# Side-chain changes in a minibinder against a DUF1573 protein

The target is a DUF1573 domain-containing protein from Chryseobacterium. Its site consists mostly of β-strands and adjoining loops, with a helical segment nearby. The binder has 86 residues, forming four strands and two helices.

Target sequence: MKKLKITALLAVLAFSPFYANVFPSETNPVVKVIADAIKWKSESIDVGNIPQGKPKLIRFEFTNTSSKPIVIENVAPSCGCTTADYTKTPILPGKKGFVEASYNAASKGPFMKTVNVTTSESKTPKALSFKGVVA

Starting binder: SEEIIASISKEKDFINVKIIAKKSKKYLEKIKKKLKKKFPNVEIYIDSWKDKNGKTNYILLFDLPAEEFPGFSKEELVLLIAKIIQ

Predicted structure:
Amino acid sequence: MKKLKITALLAVLAFSPFYANVFPSETNPVVKVIADAIKWKSESIDVGNIPQGKPKLIRFEFTNTSSKPIVIENVAPSCGCTTADYTKTPILPGKKGFVEASYNAASKGPFMKTVNVTTSESKTPKALSFKGVVA
Amino acid sequence: SEEIIASISKEKDFINVKIIAKKSKKYLEKIKKKLKKKFPNVEIYIDSWKDKNGKTNYILLFDLPAEEFPGFSKEELVLLIAKIIQ
């Protein structure tokens, strides 16, 4: 017979048809969860319906939640239909930066596009997306 | 093996899923088929960009209705997506 190791928590009985599983890390020292160096207000924006041929600005804002200055090193749109602007100066701890896409809205129909960001804090690109429908 | 980067953002009304592949658009087309079987009503986009070194990166992206995944954490959603695409 397999022994089921159970941490006795009354709250588990109230909320689940399954009683608590093994909780091997429940008593571990709290691993401090380090917030990401950059906290984006939103990583994906729905702009809804927009008129054909009128450029749309989409602004992605972030806060530097780290203790070091952050520099935006590159912003690469996923298509020629999009140009990007961004904070050129270092973003100091606790301060805000931005990436702003200008989407030309030339093609009718639904779209979902990206601007891809690299910073001094990460070599992995951060993909910011925006979507909508050109009417 | 294909190197991918997956990220999920929980927005107000939708969950945005992004999968970046550095080597192969063909790999993303393969996982698009798997995702489409699981989520037949979801529009799935594949796009690309060139990084500062001229290297092409490919991205697959789509949104899921947030109301269909109540109480799911980002970590749980990453595991769900990973299971579908493996």

All structures and binding effects described here come from computation, not experiment. Each trial alters the working design, the best binder so far, and is compared with it. Residues belong to the binder unless marked as the target's.

## Trial 1: A6L/W49F

A6L/W49F is predicted to strengthen binding. In the first strand, A6 has no steady contact, whereas leucine rests against target V31 and makes a backbone hydrogen bond with target K32. In the third strand, phenylalanine keeps tryptophan's contacts with target A76, N116 and P125. The new strand contact is a plausible cause, though neither change is isolated. Both enter the working design.

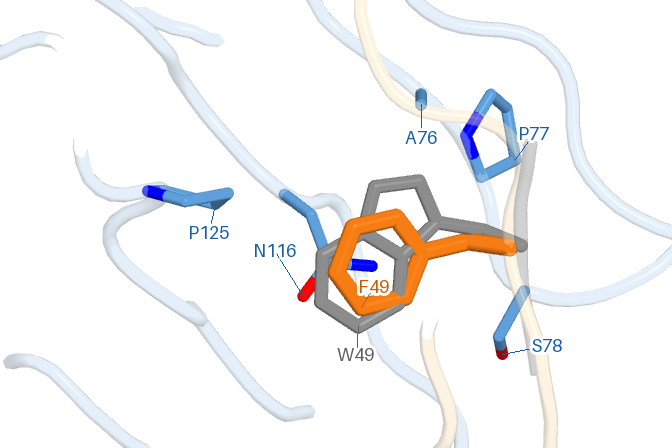
W49F near target A76, N116 and P125, with the old binder overlaid on the new pose; the old side chain is gray, the new one orange and the target's residues blue. Only one of the repeated predictions is pictured each time, with dashes for its possible hydrogen bonds; the text counts only contacts that most of the models share.

## Trial 2: S1I/E3I

S1I/E3I is expected to leave affinity about the same. Like serine, the terminal I1 only grazes the target, while I3 lies against target K32, which glutamate merely brushed. Extra hydrophobic bulk seems to offer little here, and neither change is kept.

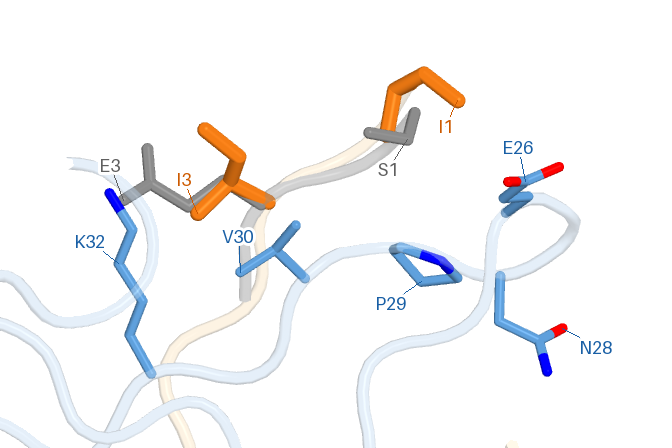
S1I/E3I beside target E26, P29, V30 and K32.

## Trial 3: F14W/Y45E

With F14W/Y45E, predicted binding hardly moves, so the working design stands. In the second strand, tryptophan retains contact with target S44 and K131, reaches target I45 and D46, and hydrogen-bonds to S44. In the third, glutamate gives up tyrosine's packing against target F111 and M112. A gain and a loss may be cancelling.

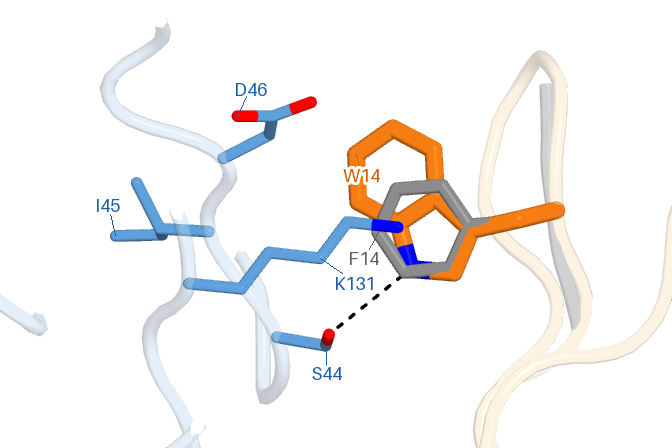
F14W with target S44, I45, D46 and K131, the old binder overlaid on the new pose.

## Trial 4: E3I/K50A

E3I/K50A has no appreciable effect on expected affinity and is set aside. I3 again leans on target K32, and position 50 only skims target N74 and A76, whether lysine or alanine. Both positions appear tolerant.

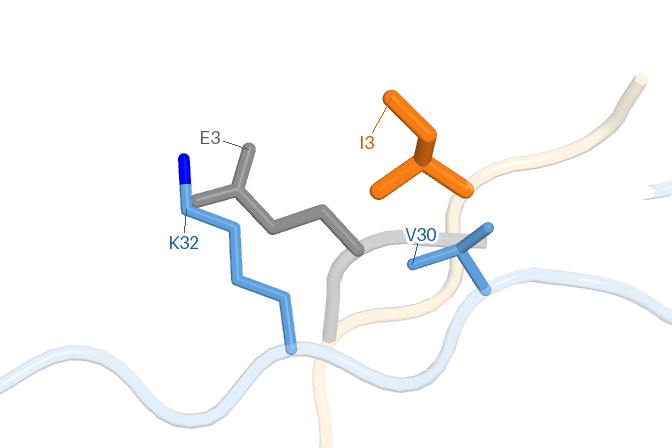
E3I next to target V30 and K32.

## Trial 5: I20L/F49Y/Q86T

The I20L/F49Y/Q86T variant is expected to be a weaker binder and is dropped. Tyrosine keeps target N116 but exchanges target A76 and P125 for S78, perhaps because its hydroxyl suits those nonpolar neighbours poorly. L20 loses isoleucine's faint contact with target P125 and A127, while the terminal T86 gains target P29.

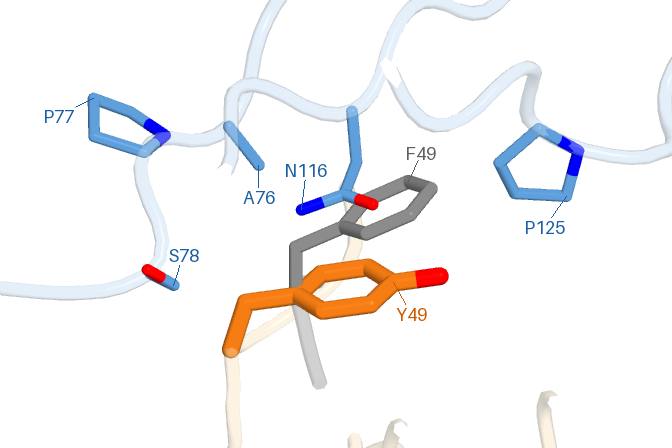
F49Y among target A76, S78, N116 and P125.

## Trial 6: S1H/I85L

Predicted binding is essentially unchanged by S1H/I85L, and neither change is retained. H1 brushes the target loop around E26, much as serine does. In the second helix, leucine stays as marginal to target P29 as isoleucine.

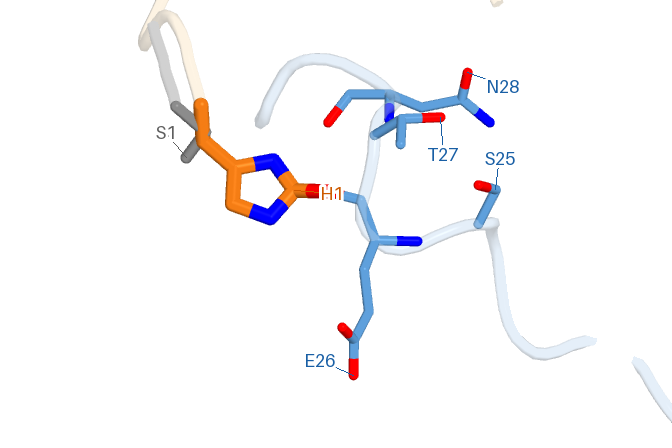
S1H near target S25, E26, T27 and N28.

## Trial 7: K18H/V78G

K18H/V78G is expected to reduce affinity and is discarded. In the second strand, histidine holds target A127 and S129 but lacks lysine's reach to the target's E43 backbone and L128. Glycine loses a slight contact with target V33 and may loosen the second helix. Backbone bonds from the binder's first strand to target V30 and K32 are also lost.

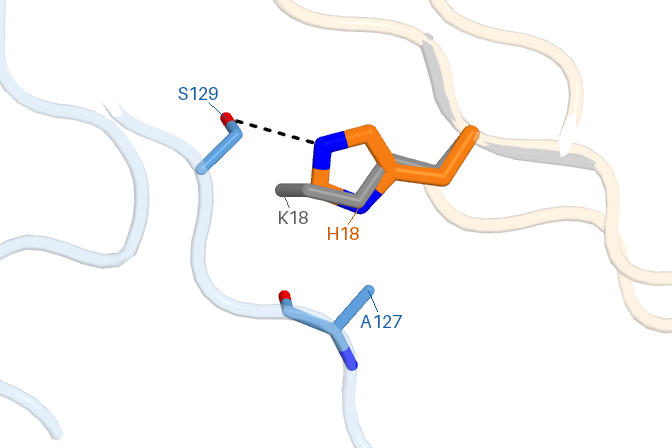
K18H with target A127 and S129, the old binder overlaid on the new pose.

## Trial 8: E11T/Y45S/I85Q

E11T/Y45S/I85Q is predicted to weaken binding greatly and is not kept. From its loop, E11 hydrogen-bonds to target S42 and the backbone of target E43 and S44; the shorter threonine only grazes S44. S45 gives up tyrosine's packing, and Q85 meets target K5 and I6 as the pose shifts. Since Y45 was replaced in trial 3 without a net penalty, E11T is a reasonable suspect, though unproven.

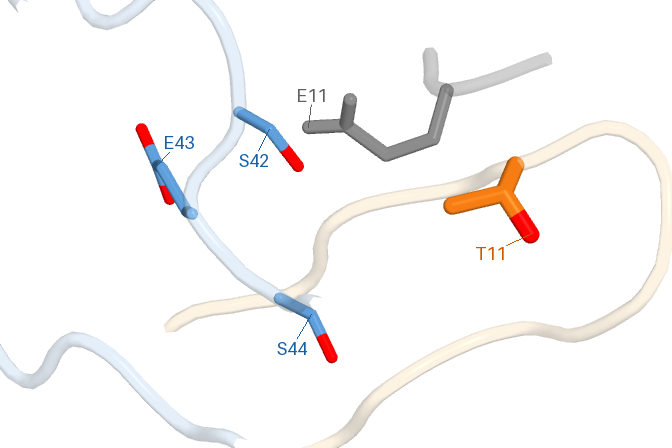
E11T facing target S42, E43 and S44.

## Trial 9: I4L/S7Q/F14W

I4L/S7Q/F14W is expected to enhance affinity. L4 preserves the backbone bonds to target V30 and K32, while its side chain moves from target V31 to P29. Where S7 scarcely meets the target, the longer glutamine hydrogen-bonds to the backbone of target P125 and A127 and lies along K126. W14 repeats its broader contacts of trial 3, now with Y45 present. Credit cannot be divided, and all three join the working design.

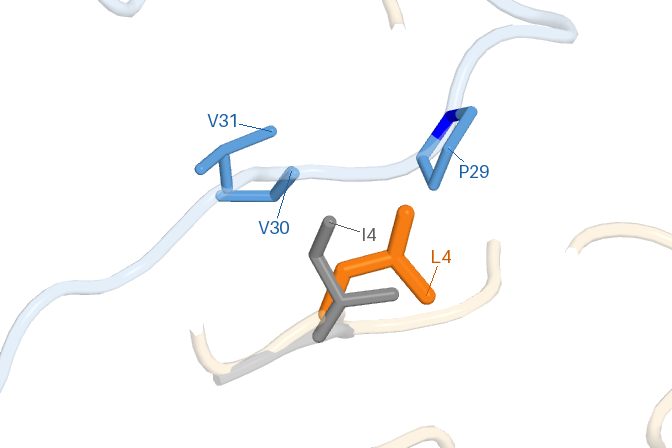
I4L beside target P29, V30 and V31, the old binder overlaid on the new pose.

## Trial 10: L4M/N16L

A much weaker binder is expected from L4M/N16L, so the working design stays. M4 keeps target P29 and V30 but loses the backbone bond to target K32. In the second strand, leucine adds contact with target M112 but cannot make asparagine's hydrogen bond to target S129, and nearby K18 loses its bond to the target's E43 backbone. Added packing may be a poor substitute for these bonds.

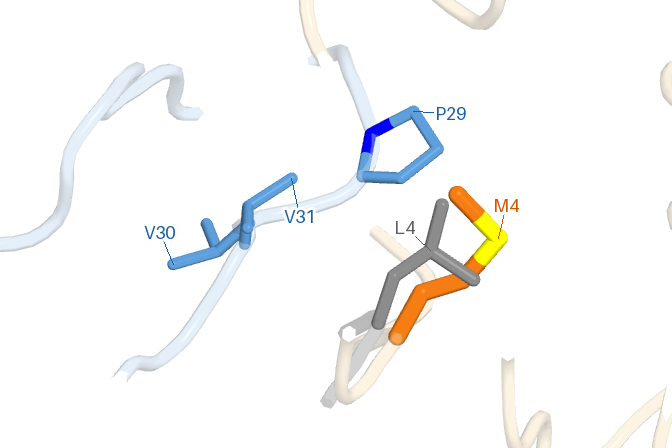
L4M against target P29, V30 and V31.

## Trial 11: E2D/I5F/Q7W

E2D/I5F/Q7W is predicted to weaken binding and is left behind. F5 extends from target T124 to K32 and I34, and W7 covers target T124 to K126. However, tryptophan forfeits glutamine's hydrogen bonds, D2 loses the backbone bond to target V30, and E11 releases the target backbone. The rings apparently do not compensate.

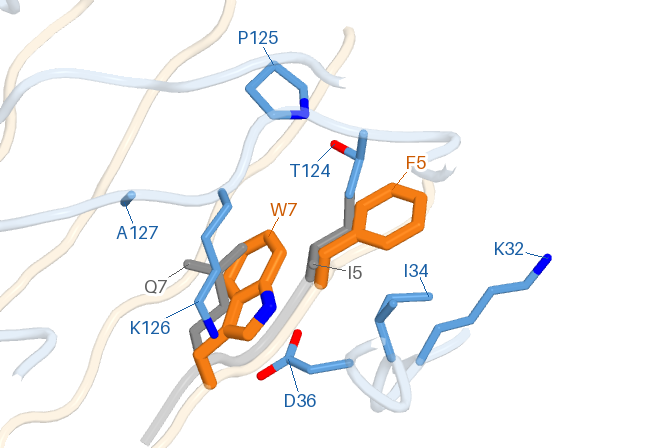
Q7W and I5F among target K32, I34, T124, P125 and K126.

## Trial 12: E2K/L6N/D47Q

E2K/L6N/D47Q is expected to reduce affinity sharply and is abandoned. The variant cannot be placed reliably on the target, so its contacts are unknown. It reverses the charge where E2 pairs with target V30, puts a polar group where L6 meets target V31, and neutralizes D47 beside target S78. Any of these could contribute.

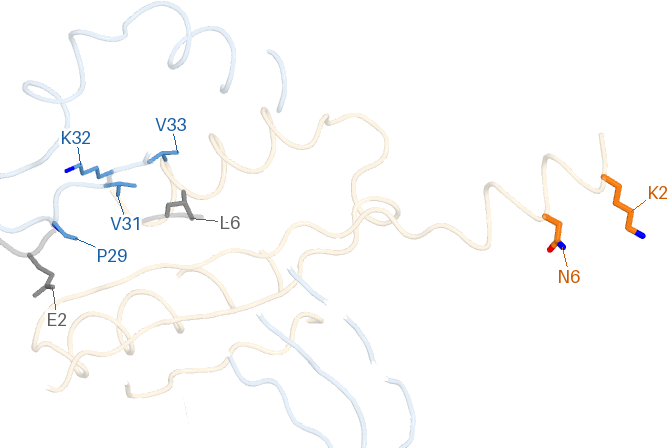
L6N and E2K near target P29, V31, K32 and V33, with the variant laid onto the earlier design's pose.

## Trial 13: Y27N/F49W/K52S

Y27N/F49W/K52S is expected to bind about as well as the working design, which remains in place. Tryptophan meets target A76, N116 and P125 just as phenylalanine does. In the first helix, N27 loses tyrosine's hydrogen bond to target T27 and most contact with target P29. In a loop, S52 removes both a salt bridge to target E73 and a like-charge approach to target K123, effects that may offset.

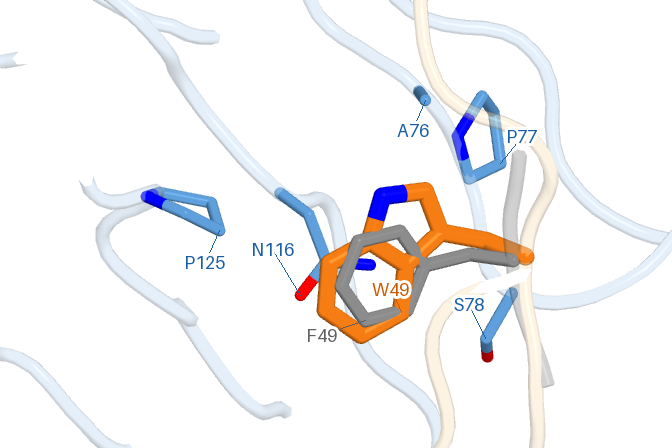
F49W with target A76, N116 and P125.

## Trial 14: Y27V/I59Y/E76F

Y27V/I59Y/E76F is predicted to weaken binding and is not adopted. Neither V27 nor F76 holds steady contact with the target. In the fourth strand, Y59 goes from isoleucine's light touch to hydrogen bonds with target S78 and T114. Yet D47 loses target S78, F49 loses target A76, and N16 loses its bond to target S129, suggesting that the ring crowds out existing contacts.

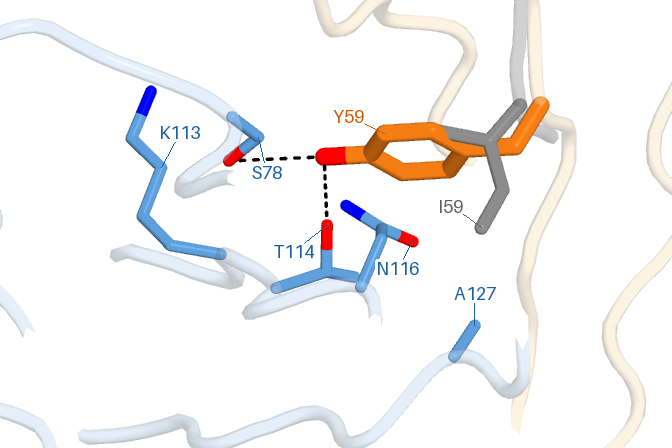
I59Y near target S78, T114 and N116.

## Trial 15: K18R/K22G

Lower affinity is expected for K18R/K22G, which is dropped. Arginine keeps the charge and the bond to target S129, but loses lysine's bonds to the backbone of target E43 and A127. E11 and W14 also lose bonds to target S44. Lysine's compact tip may fit better here, although G22 also gives up faint contacts with target K123 to P125.

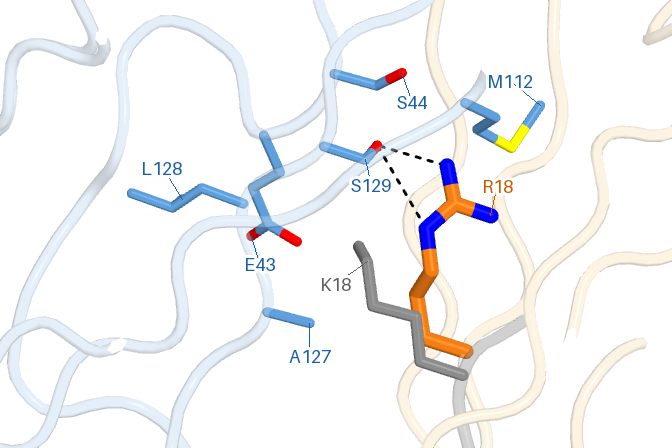
K18R among target E43, A127, L128 and S129.

## Trial 16: D47E/L61V/A82K

D47E/L61V/A82K makes little difference to predicted binding and is not carried forward. The longer E47 adds a hydrogen bond to target S78 and a salt bridge to target K113. V61 keeps target M112 and K82 settles against target V31, while K83 leaves target L13. The contacts do not show why these additions bring no gain.

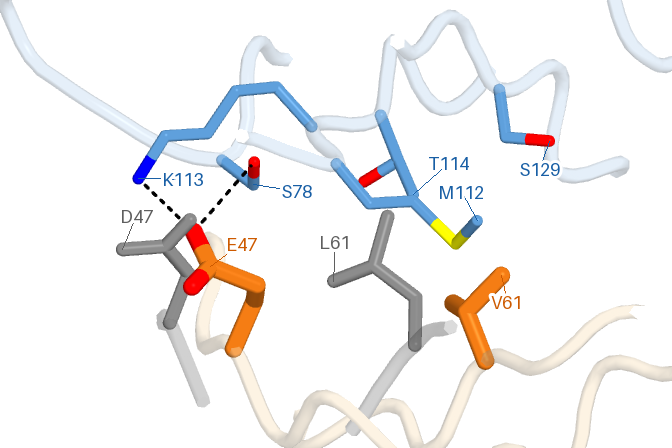
D47E/L61V near target S78, M112 and K113.

## Trial 17: F49Y/K83M

The F49Y/K83M variant is expected to be a weaker binder, and the working design is retained. As in trial 5, tyrosine keeps target N116 but leaves target A76 and P125. In the second helix, position 83 moves from target L13 to L9. The recurrence points toward the hydroxyl, though F49Y is never tried alone.

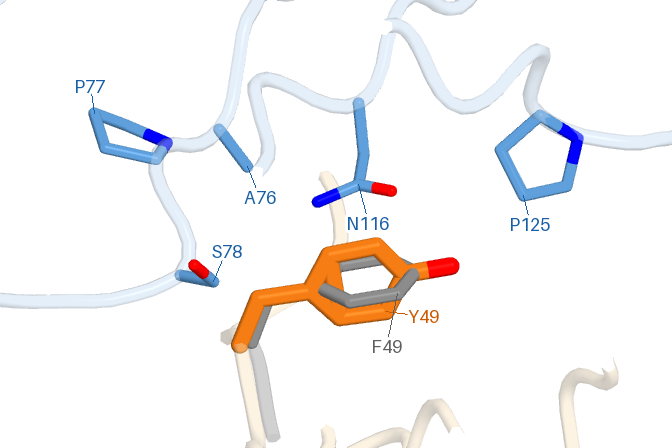
F49Y beside target A76, N116 and P125.

## Trial 18: L6M/N16K/L80Y

L6M/N16K/L80Y is predicted to weaken binding severely and is discarded. M6 preserves leucine's contacts, but Y80 loses the helix contact with target L10. K16 drops the hydrogen bond to target S129 and brings positive charge near target K131, while W14 parts from target S44. Together with trial 10, this suggests that position 16 needs its small, neutral amide.

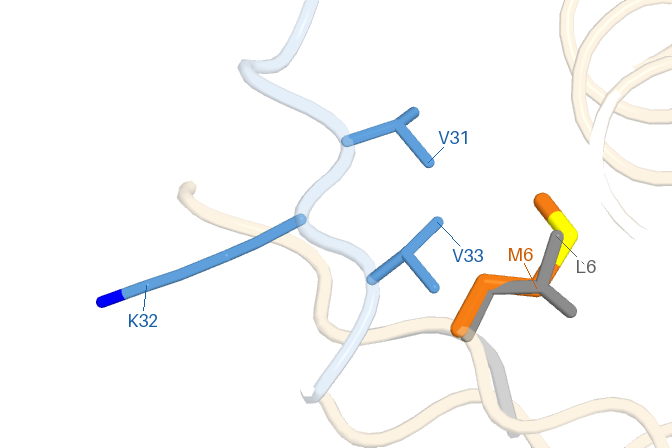
L6M with target V31, K32 and V33.

## The final design and what the target favors

The best design comes from trial 9 and carries I4L/A6L/S7Q/F14W/W49F. Its interface is modelled with confidence, and it is expected to be a much stronger binder than the starting design.

Final binder: SEELILQISKEKDWINVKIIAKKSKKYLEKIKKKLKKKFPNVEIYIDSFKDKNGKTNYILLFDLPAEEFPGFSKEELVLLIAKIIQ

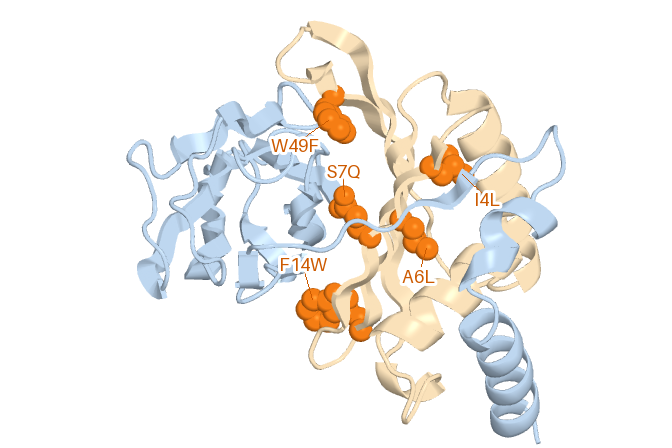
The final complex, with the target pale blue, the binder pale orange and side chains that differ from the start as orange spheres.

The predictions favor a binder whose residues 2, 4 and 6 pair through their backbone with target V30 and K32, with leucines at 4 and 6 covering target P29 and V31. They also favor polar side chains of suitable reach: Q7 for the target backbone at P125 and A127, E11 for target S42 to S44, N16 for target S129, and K18 bridging target E43 and A127. Aromatic rings suit position 14, where tryptophan spans target S44 to D46, and position 49, where phenylalanine or tryptophan meets target A76 and P125. L80 against target L10 adds hydrophobic contact.

Because changes came in groups, the cautions are inferences. The predictions disfavor trading these hydrogen bonds for bulk, shortening E11, replacing K18 even with arginine, placing positive charge near target K131, and putting tyrosine at 49 or 59. The changes tried at positions 1, 3 and 50 appear to offer little either way.